Residue changes in a four-helix minibinder against a Mucorales rhodanese domain

The target is a rhodanese domain-containing protein from Mucorales, and the sequence below may be one domain of it. Rhodanese domains are best known for sulfur transfer chemistry.

Target sequence: MSKFFASAQRFSRHIQVQRHLAQRLTLSSPSITTTAASWAAPRRAYSTEPSSSVVNFKDIQAIIKNKNKNCHLIDVREKTELMQGFIPTAENVPLSQFGKAWSLSADDFEAEFGFPKPDQNDTMVVYCQAGIRSAKAAGFLSQLGYEKIQNYQGSWADYAAKTKSP

The binder is an 82-residue minibinder built from four helices and rich in charged side chains, especially glutamate.

Starting design: GEEERKELRREAKAFAKDKGLYDEFLSAKKFQDENEELISDEQIYSNIEIMFEEFVSVAKEYFEEETAEDMFLALLEVLEEQ

As modelled, this starting design did not settle into any reliable position on the target, so none of its residues could be given a trustworthy contact. Everything here about poses and binding was computed from modelled structures, not measured. Each step below was made on the running best at that point, and compared with it.

1. The first step combined I39L, in a loop, with E80T, on helix 4. With no dependable pose to start from, neither old residue had a known partner on the target. The pair is expected to bind about as well as the start, so the starting design remained the running best. L39 and T80 had no reliable contacts either, and the model offers no structural reason for the result.

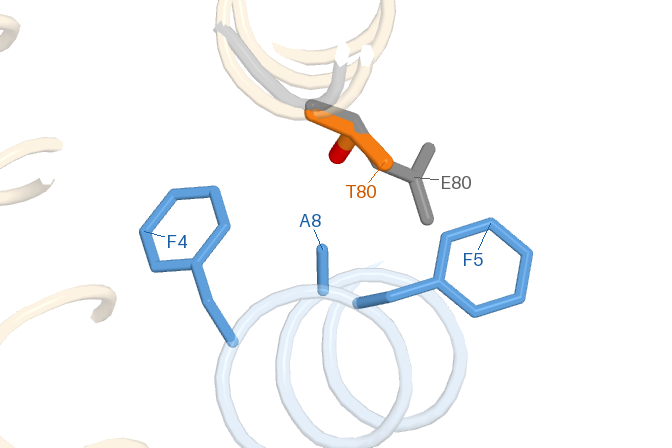
Close-up of E80T, with the old side chain in gray, the new one in orange and the target's F4, F5 and A8 in blue. In every panel, a dashed line is a polar contact in that particular model; the text goes by what most predictions agree on, which may be fewer bonds.

2. Next came E69L and E80V, both on helix 4 and both replacing a glutamate with a hydrophobic residue. Again, the old side chains had no dependable contacts to lose. This version is expected to be a stronger binder than the start, and it became the running best with both mutations carried forward. A usable pose now appeared, in which L69 lay against the target's R19 and V80 against its F4 and F5. An uncharged, greasy side chain probably suits those two phenylalanines better than glutamate, though the step doesn't separate the two mutations.

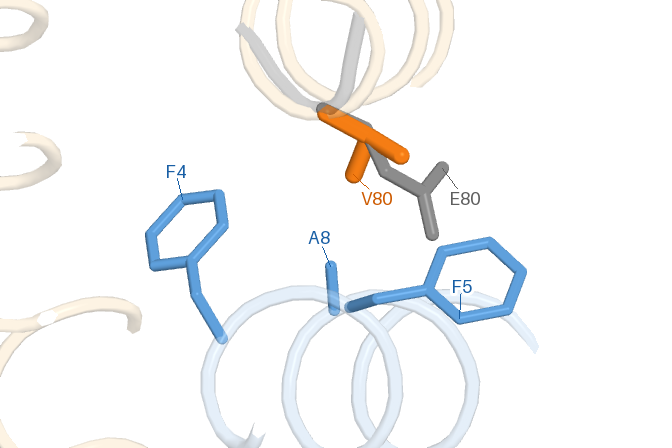
Close-up of E80V beside the target's F4, F5 and A8.

3. This step paired I50F on helix 3 with F72E on helix 4. I50 had no lasting contact with the target, while F72 rested against the target's F11. The double mutant is expected to be a weaker binder, so the running best was kept. Neither new residue could be placed with confidence. Swapping an aromatic for a charged side chain next to F11 may have hurt, but I50F came along with it and could share the blame.

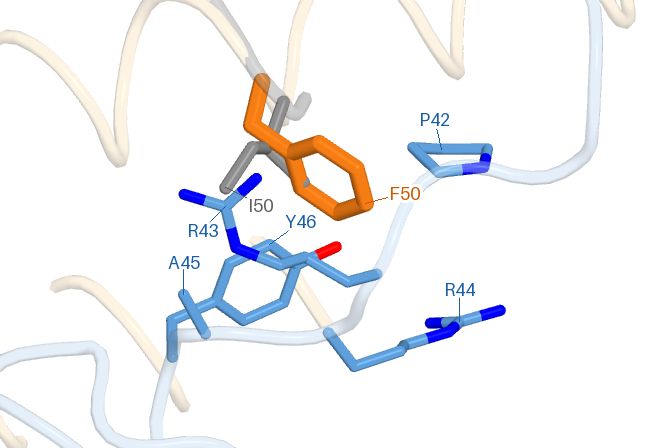
Close-up of I50F with the target's P42, R43, R44, A45 and Y46.

4. Position 50 changed again, this time as I50E, together with E53Q one turn further along helix 3. Neither old residue had a steady partner on the target. Predicted binding was weaker once more, and the running best did not change. That is hard to read from the contacts: E50 formed a salt bridge with the target's K136, Q53 made only a slight contact with A41, and the binder's E24 gained hydrogen bonds to the backbone of A130 and I132. The binder also shifted, and its E36 lost contact with S2. The contacts alone don't explain the drop.

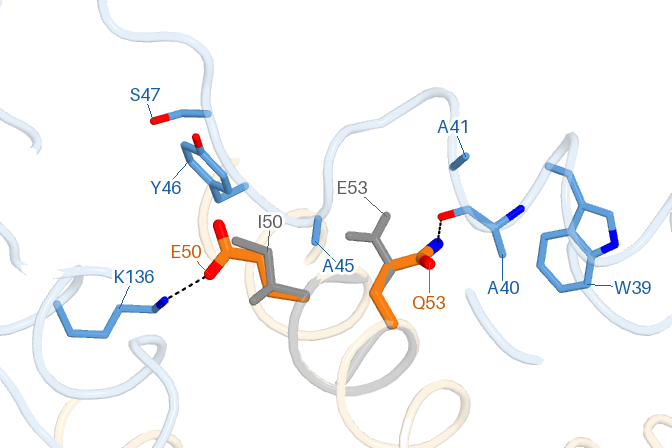
Close-up of I50E and E53Q near the target's W39, A40, A41, A45, Y46, S47 and K136.

5. Three helix 3 mutations went in together: N47D, I50E and E54V. N47 had grazed the target's Q143, and the other two had no steady contact. The triple mutant is expected to be a far stronger binder, and all three mutations were carried into the new running best. In a shifted pose, D47 formed a salt bridge with the target's K136, E50 lay against I132 and hydrogen-bonded to Q153, and V54 lightly touched A130 and I132. The binder's E24 also reached Q129, including its backbone. A negative side chain at 47 plausibly suits the positive K136. I50E had also been part of the weaker step 4, so its effect seems to depend on what surrounds it.

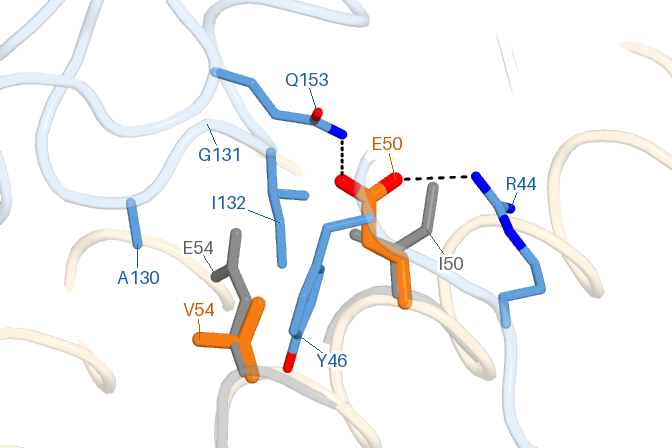
Close-up of I50E and E54V with the target's R44, Y46, A130, G131, I132 and Q153.

6. Q32E on helix 2 was joined by E53Q on helix 3. Q32 had brushed the target's K3 and F4, and E53 had brushed P42 and R43. Here the prediction was again a stronger binder, and both mutations joined the running best. E32 now formed a salt bridge with K136, while Q53 kept only a light touch on R43. The likely reason is another negative charge beside that lysine, although E53Q changed at the same time.

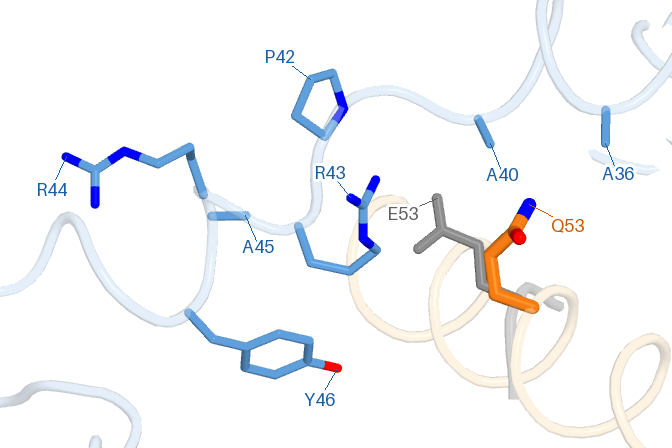
Close-up of E53Q with the target's A36, A40, P42, R43, R44, A45 and Y46.

7. The mutations here were F52I on helix 3, with D70N and V80T on helix 4. F52 sat against the target's F11 and W39, D70 held a salt bridge with R19, and V80 covered F4 and F5. No real change in binding is expected, so the running best stood. I52 and T80 kept their predecessors' contacts, and N70 replaced the salt bridge with a hydrogen bond to R19. With most partners retained, a neutral result is reasonable.

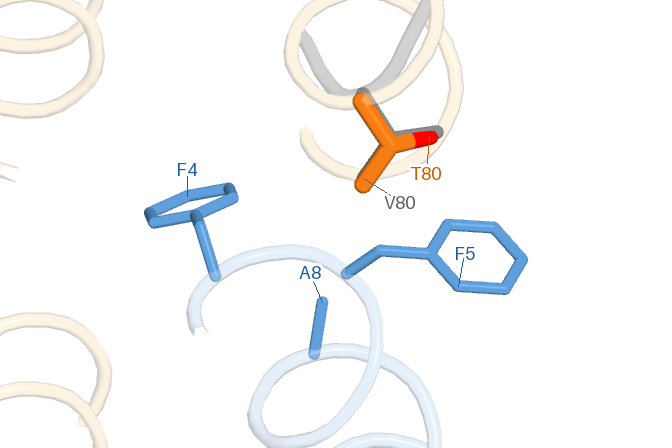
Close-up of V80T beside the target's F4, F5 and A8.

8. K29E on helix 2 was combined with E50W on helix 3. K29 rested on the target's F4, and E50 contacted R43, Y46 and I132. The result is expected to be a far weaker binder, and it was dropped. E29 still touched F4, but W50 kept only Y46 and I132, and the binder's L79 lost its own contact with F4. Losing a negative charge near the positive R43 may be part of the cost, though K29E can't be ruled out.

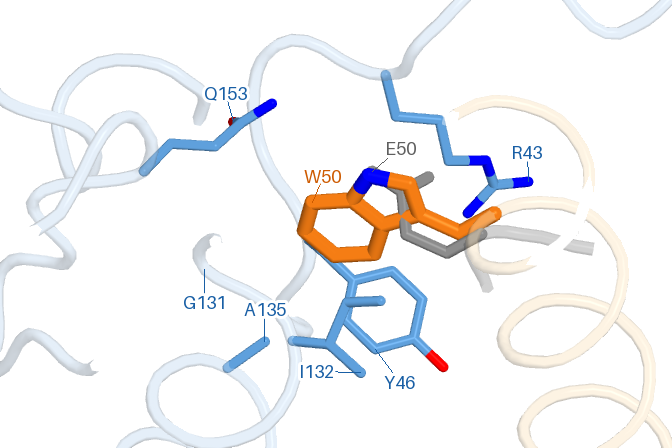
Close-up of E50W with the target's R43, Y46, G131, I132, A135 and Q153.

9. E24V on helix 2 was tried alongside Y45F on helix 3. E24 was heavily engaged: it lay along the target's loop from C128 to R133, hydrogen-bonded to the backbone of Q129 through R133, and formed a salt bridge with R133. Y45 touched S7, R10 and F11. Modelled binding became far weaker, leaving the running best in place. V24 kept I132 and picked up A135 and Q153, F45 lost only S7, and the whole pose moved. Valine can neither hydrogen-bond through its side chain nor pair with an arginine's charge, which probably explains much of the loss.

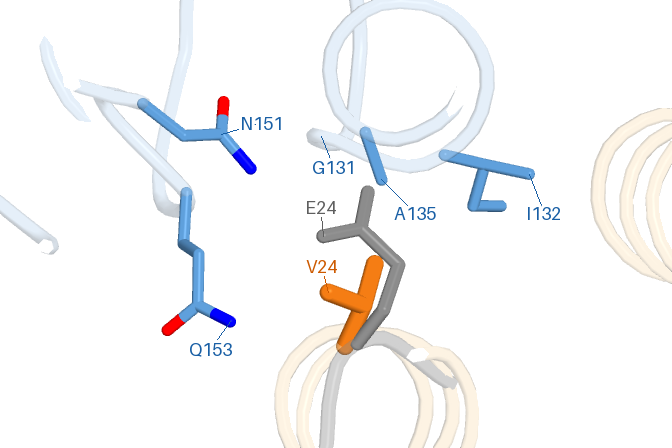
Close-up of E24V with the target's G131, I132, A135, N151 and Q153.

10. Two conservative swaps followed, I39V in the loop and V56I on helix 3. I39 met the target's K3 through a backbone hydrogen bond, and V56 had no steady contact. Predicted binding was essentially unchanged, and the running best stayed as it was. V39 made the same backbone hydrogen bond, and I56 still had no partner. These are similar hydrophobic residues, so little was likely to change.

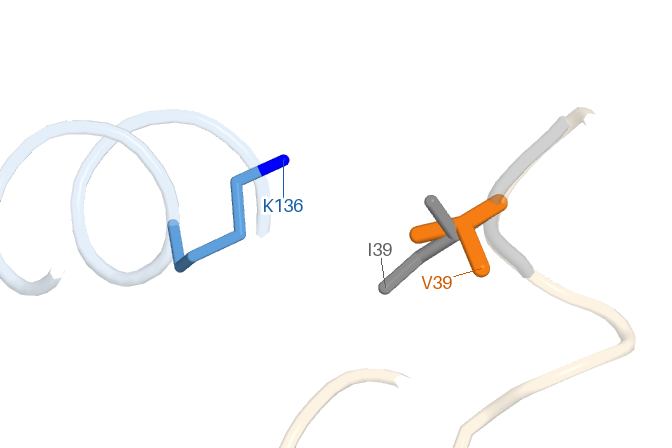
Close-up of I39V with the target's K136.

11. E24 changed again, now as E24N, with M51L on helix 3. E24 had the same dense set of contacts as in step 9, and M51 touched the target's F4 and I132. This pair, too, is expected to be a far weaker binder, and it was not kept. N24 held on to Q129 and R133, with a hydrogen bond to R133, but lost the salt bridge and the backbone hydrogen bonds. L51 kept I132 and lost F4. Asparagine is polar but uncharged, so it can't replace the salt bridge. M51L may also have contributed.

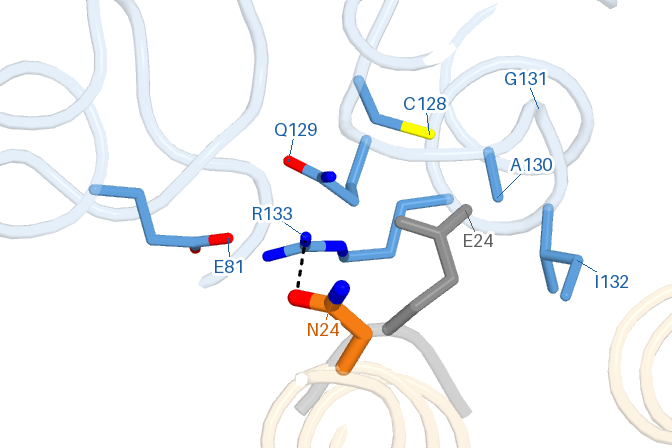
Close-up of E24N with the target's E81, C128, Q129, A130, G131, I132 and R133.

12. K29F and M51Y were made together. K29 lay against the target's F4, and M51 against F4 and I132. The model expects far weaker binding, so the running best was unchanged. F29 still met F4, but Y51 touched only I132. Elsewhere, the binder's E36 lost its side-chain hydrogen bond to the backbone of K3, and E50 lost I132. The bulkier, more rigid tyrosine may fit poorly where methionine sat, but the step can't separate it from K29F.

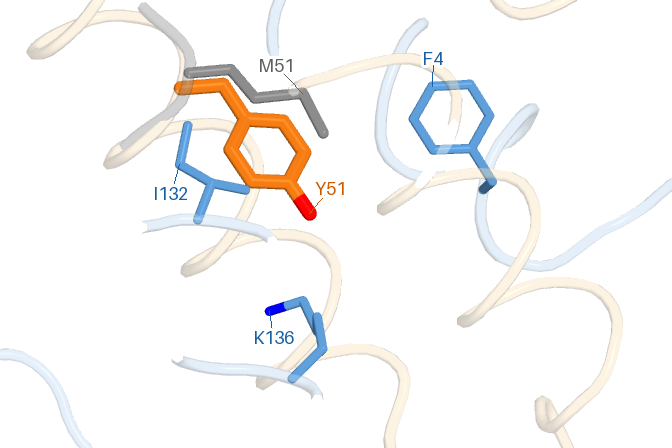
Close-up of M51Y with the target's F4, I132 and K136.

13. This step held D41N and E50L on helix 3, plus L79M on helix 4. D41 touched the target's K3, E50 touched R43, Y46 and I132, and L79 touched F4. Together they are expected to make a far weaker binder, and none was retained. N41 stayed on K3 and its backbone hydrogen-bonded to S7, while M79 stayed on F4. L50 kept I132 but swapped R43 and Y46 for R44. As with tryptophan in step 8, a hydrophobic side chain gave up the negative charge at 50, a plausible but unisolated cause.

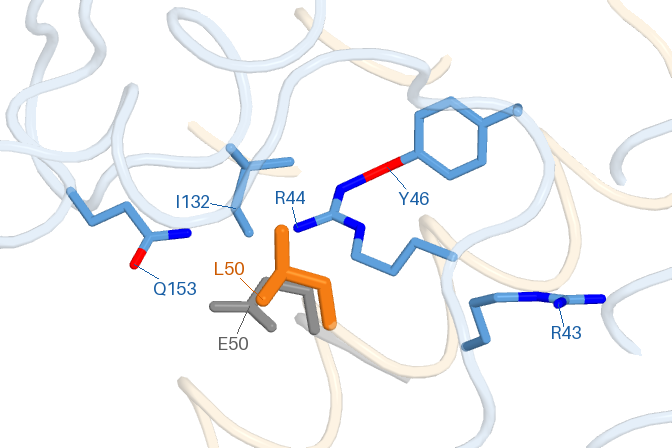
Close-up of E50L with the target's R43, R44, Y46, I132 and Q153.

14. K19F on helix 1, L38A at helix 2 and M51L on helix 3 were combined. K19 only grazed the target's Q129, L38 made a backbone hydrogen bond to Q143, and M51 touched F4 and I132. Binding is again predicted to be far weaker, and the running best held. F19 still only grazed Q129, A38 lost its hydrogen bond, and L51 lost F4, as it had in step 11. Shorter contact at 51 may matter, but any of the three could be responsible.

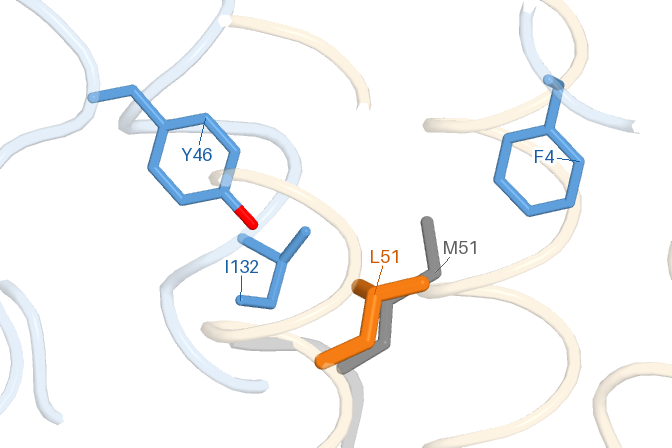
Close-up of M51L with the target's F4, Y46 and I132.

15. The mutations were E24S and F31D on helix 2 and E42Y on helix 3. E24 held the target's 128 to 133 loop as before, F31 sat against L95, K136 and F140, and E42 formed a salt bridge with R10. A far weaker binder is expected, and the running best was not replaced. None of the three new residues kept a steady contact, and the pose shifted, costing E32 its contact with K136. Serine is small and uncharged, so it can't stand in for E24, but three losses at once leave the blame shared.

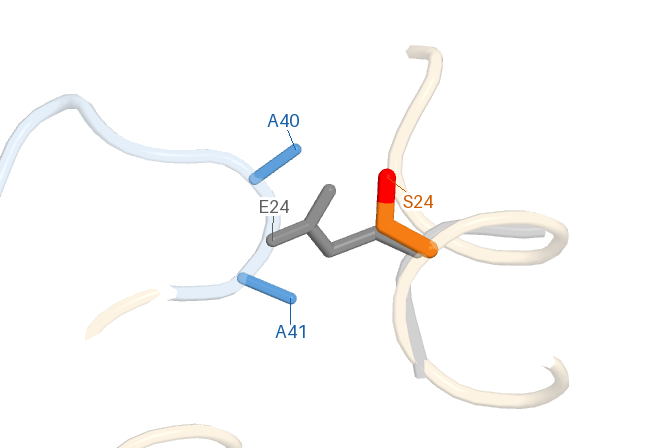
Close-up of E24S with the target's A40 and A41.

The overall best is therefore the design from step 6. It carries Q32E, N47D, I50E, E53Q, E54V, E69L and E80V, and is expected to be a far stronger binder than the starting design.

Final design: GEEERKELRREAKAFAKDKGLYDEFLSAKKFEDENEELISDEQIYSDIEEMFQVFVSVAKEYFEEETALDMFLALLEVLVEQ

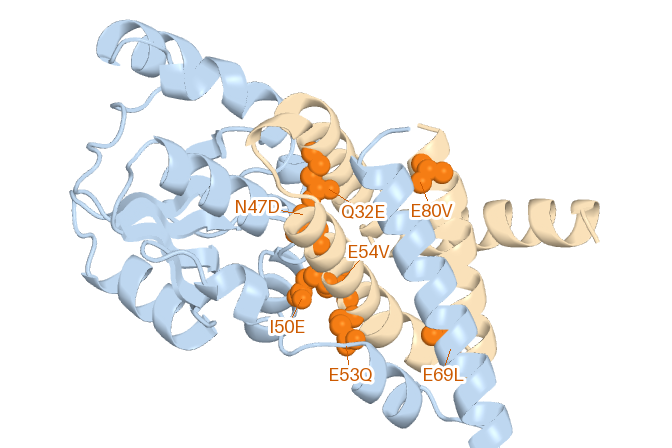
The whole final complex, with the target in pale blue, the binder in pale orange and the side chains that differ from the start as orange spheres.

What does this target want from a binder? The predictions favor negative charge near its basic residues. E24 looks most important: valine, asparagine and serine all came with far weaker predicted binding, and none restored its salt bridge and backbone hydrogen bonds, though each had company. D47 and E32 both pair with K136 and arrived in steps that improved the prediction. Glutamate at 50 is favored in the final setting, where tryptophan and leucine both accompanied large losses, but it did not help in step 4.

The other half of the interface is hydrophobic. F31, M51, F72 and the helix 4 residues around L69 and V80 cover the target's aromatic and aliphatic surface. Keep methionine at 51, since leucine and tyrosine both lost F4 in weaker combinations, and avoid putting acids at 31 or 72, with the same caution about shared steps. Position 80 accepts valine or threonine in the later design, and position 39 tolerates valine, so both leave some freedom.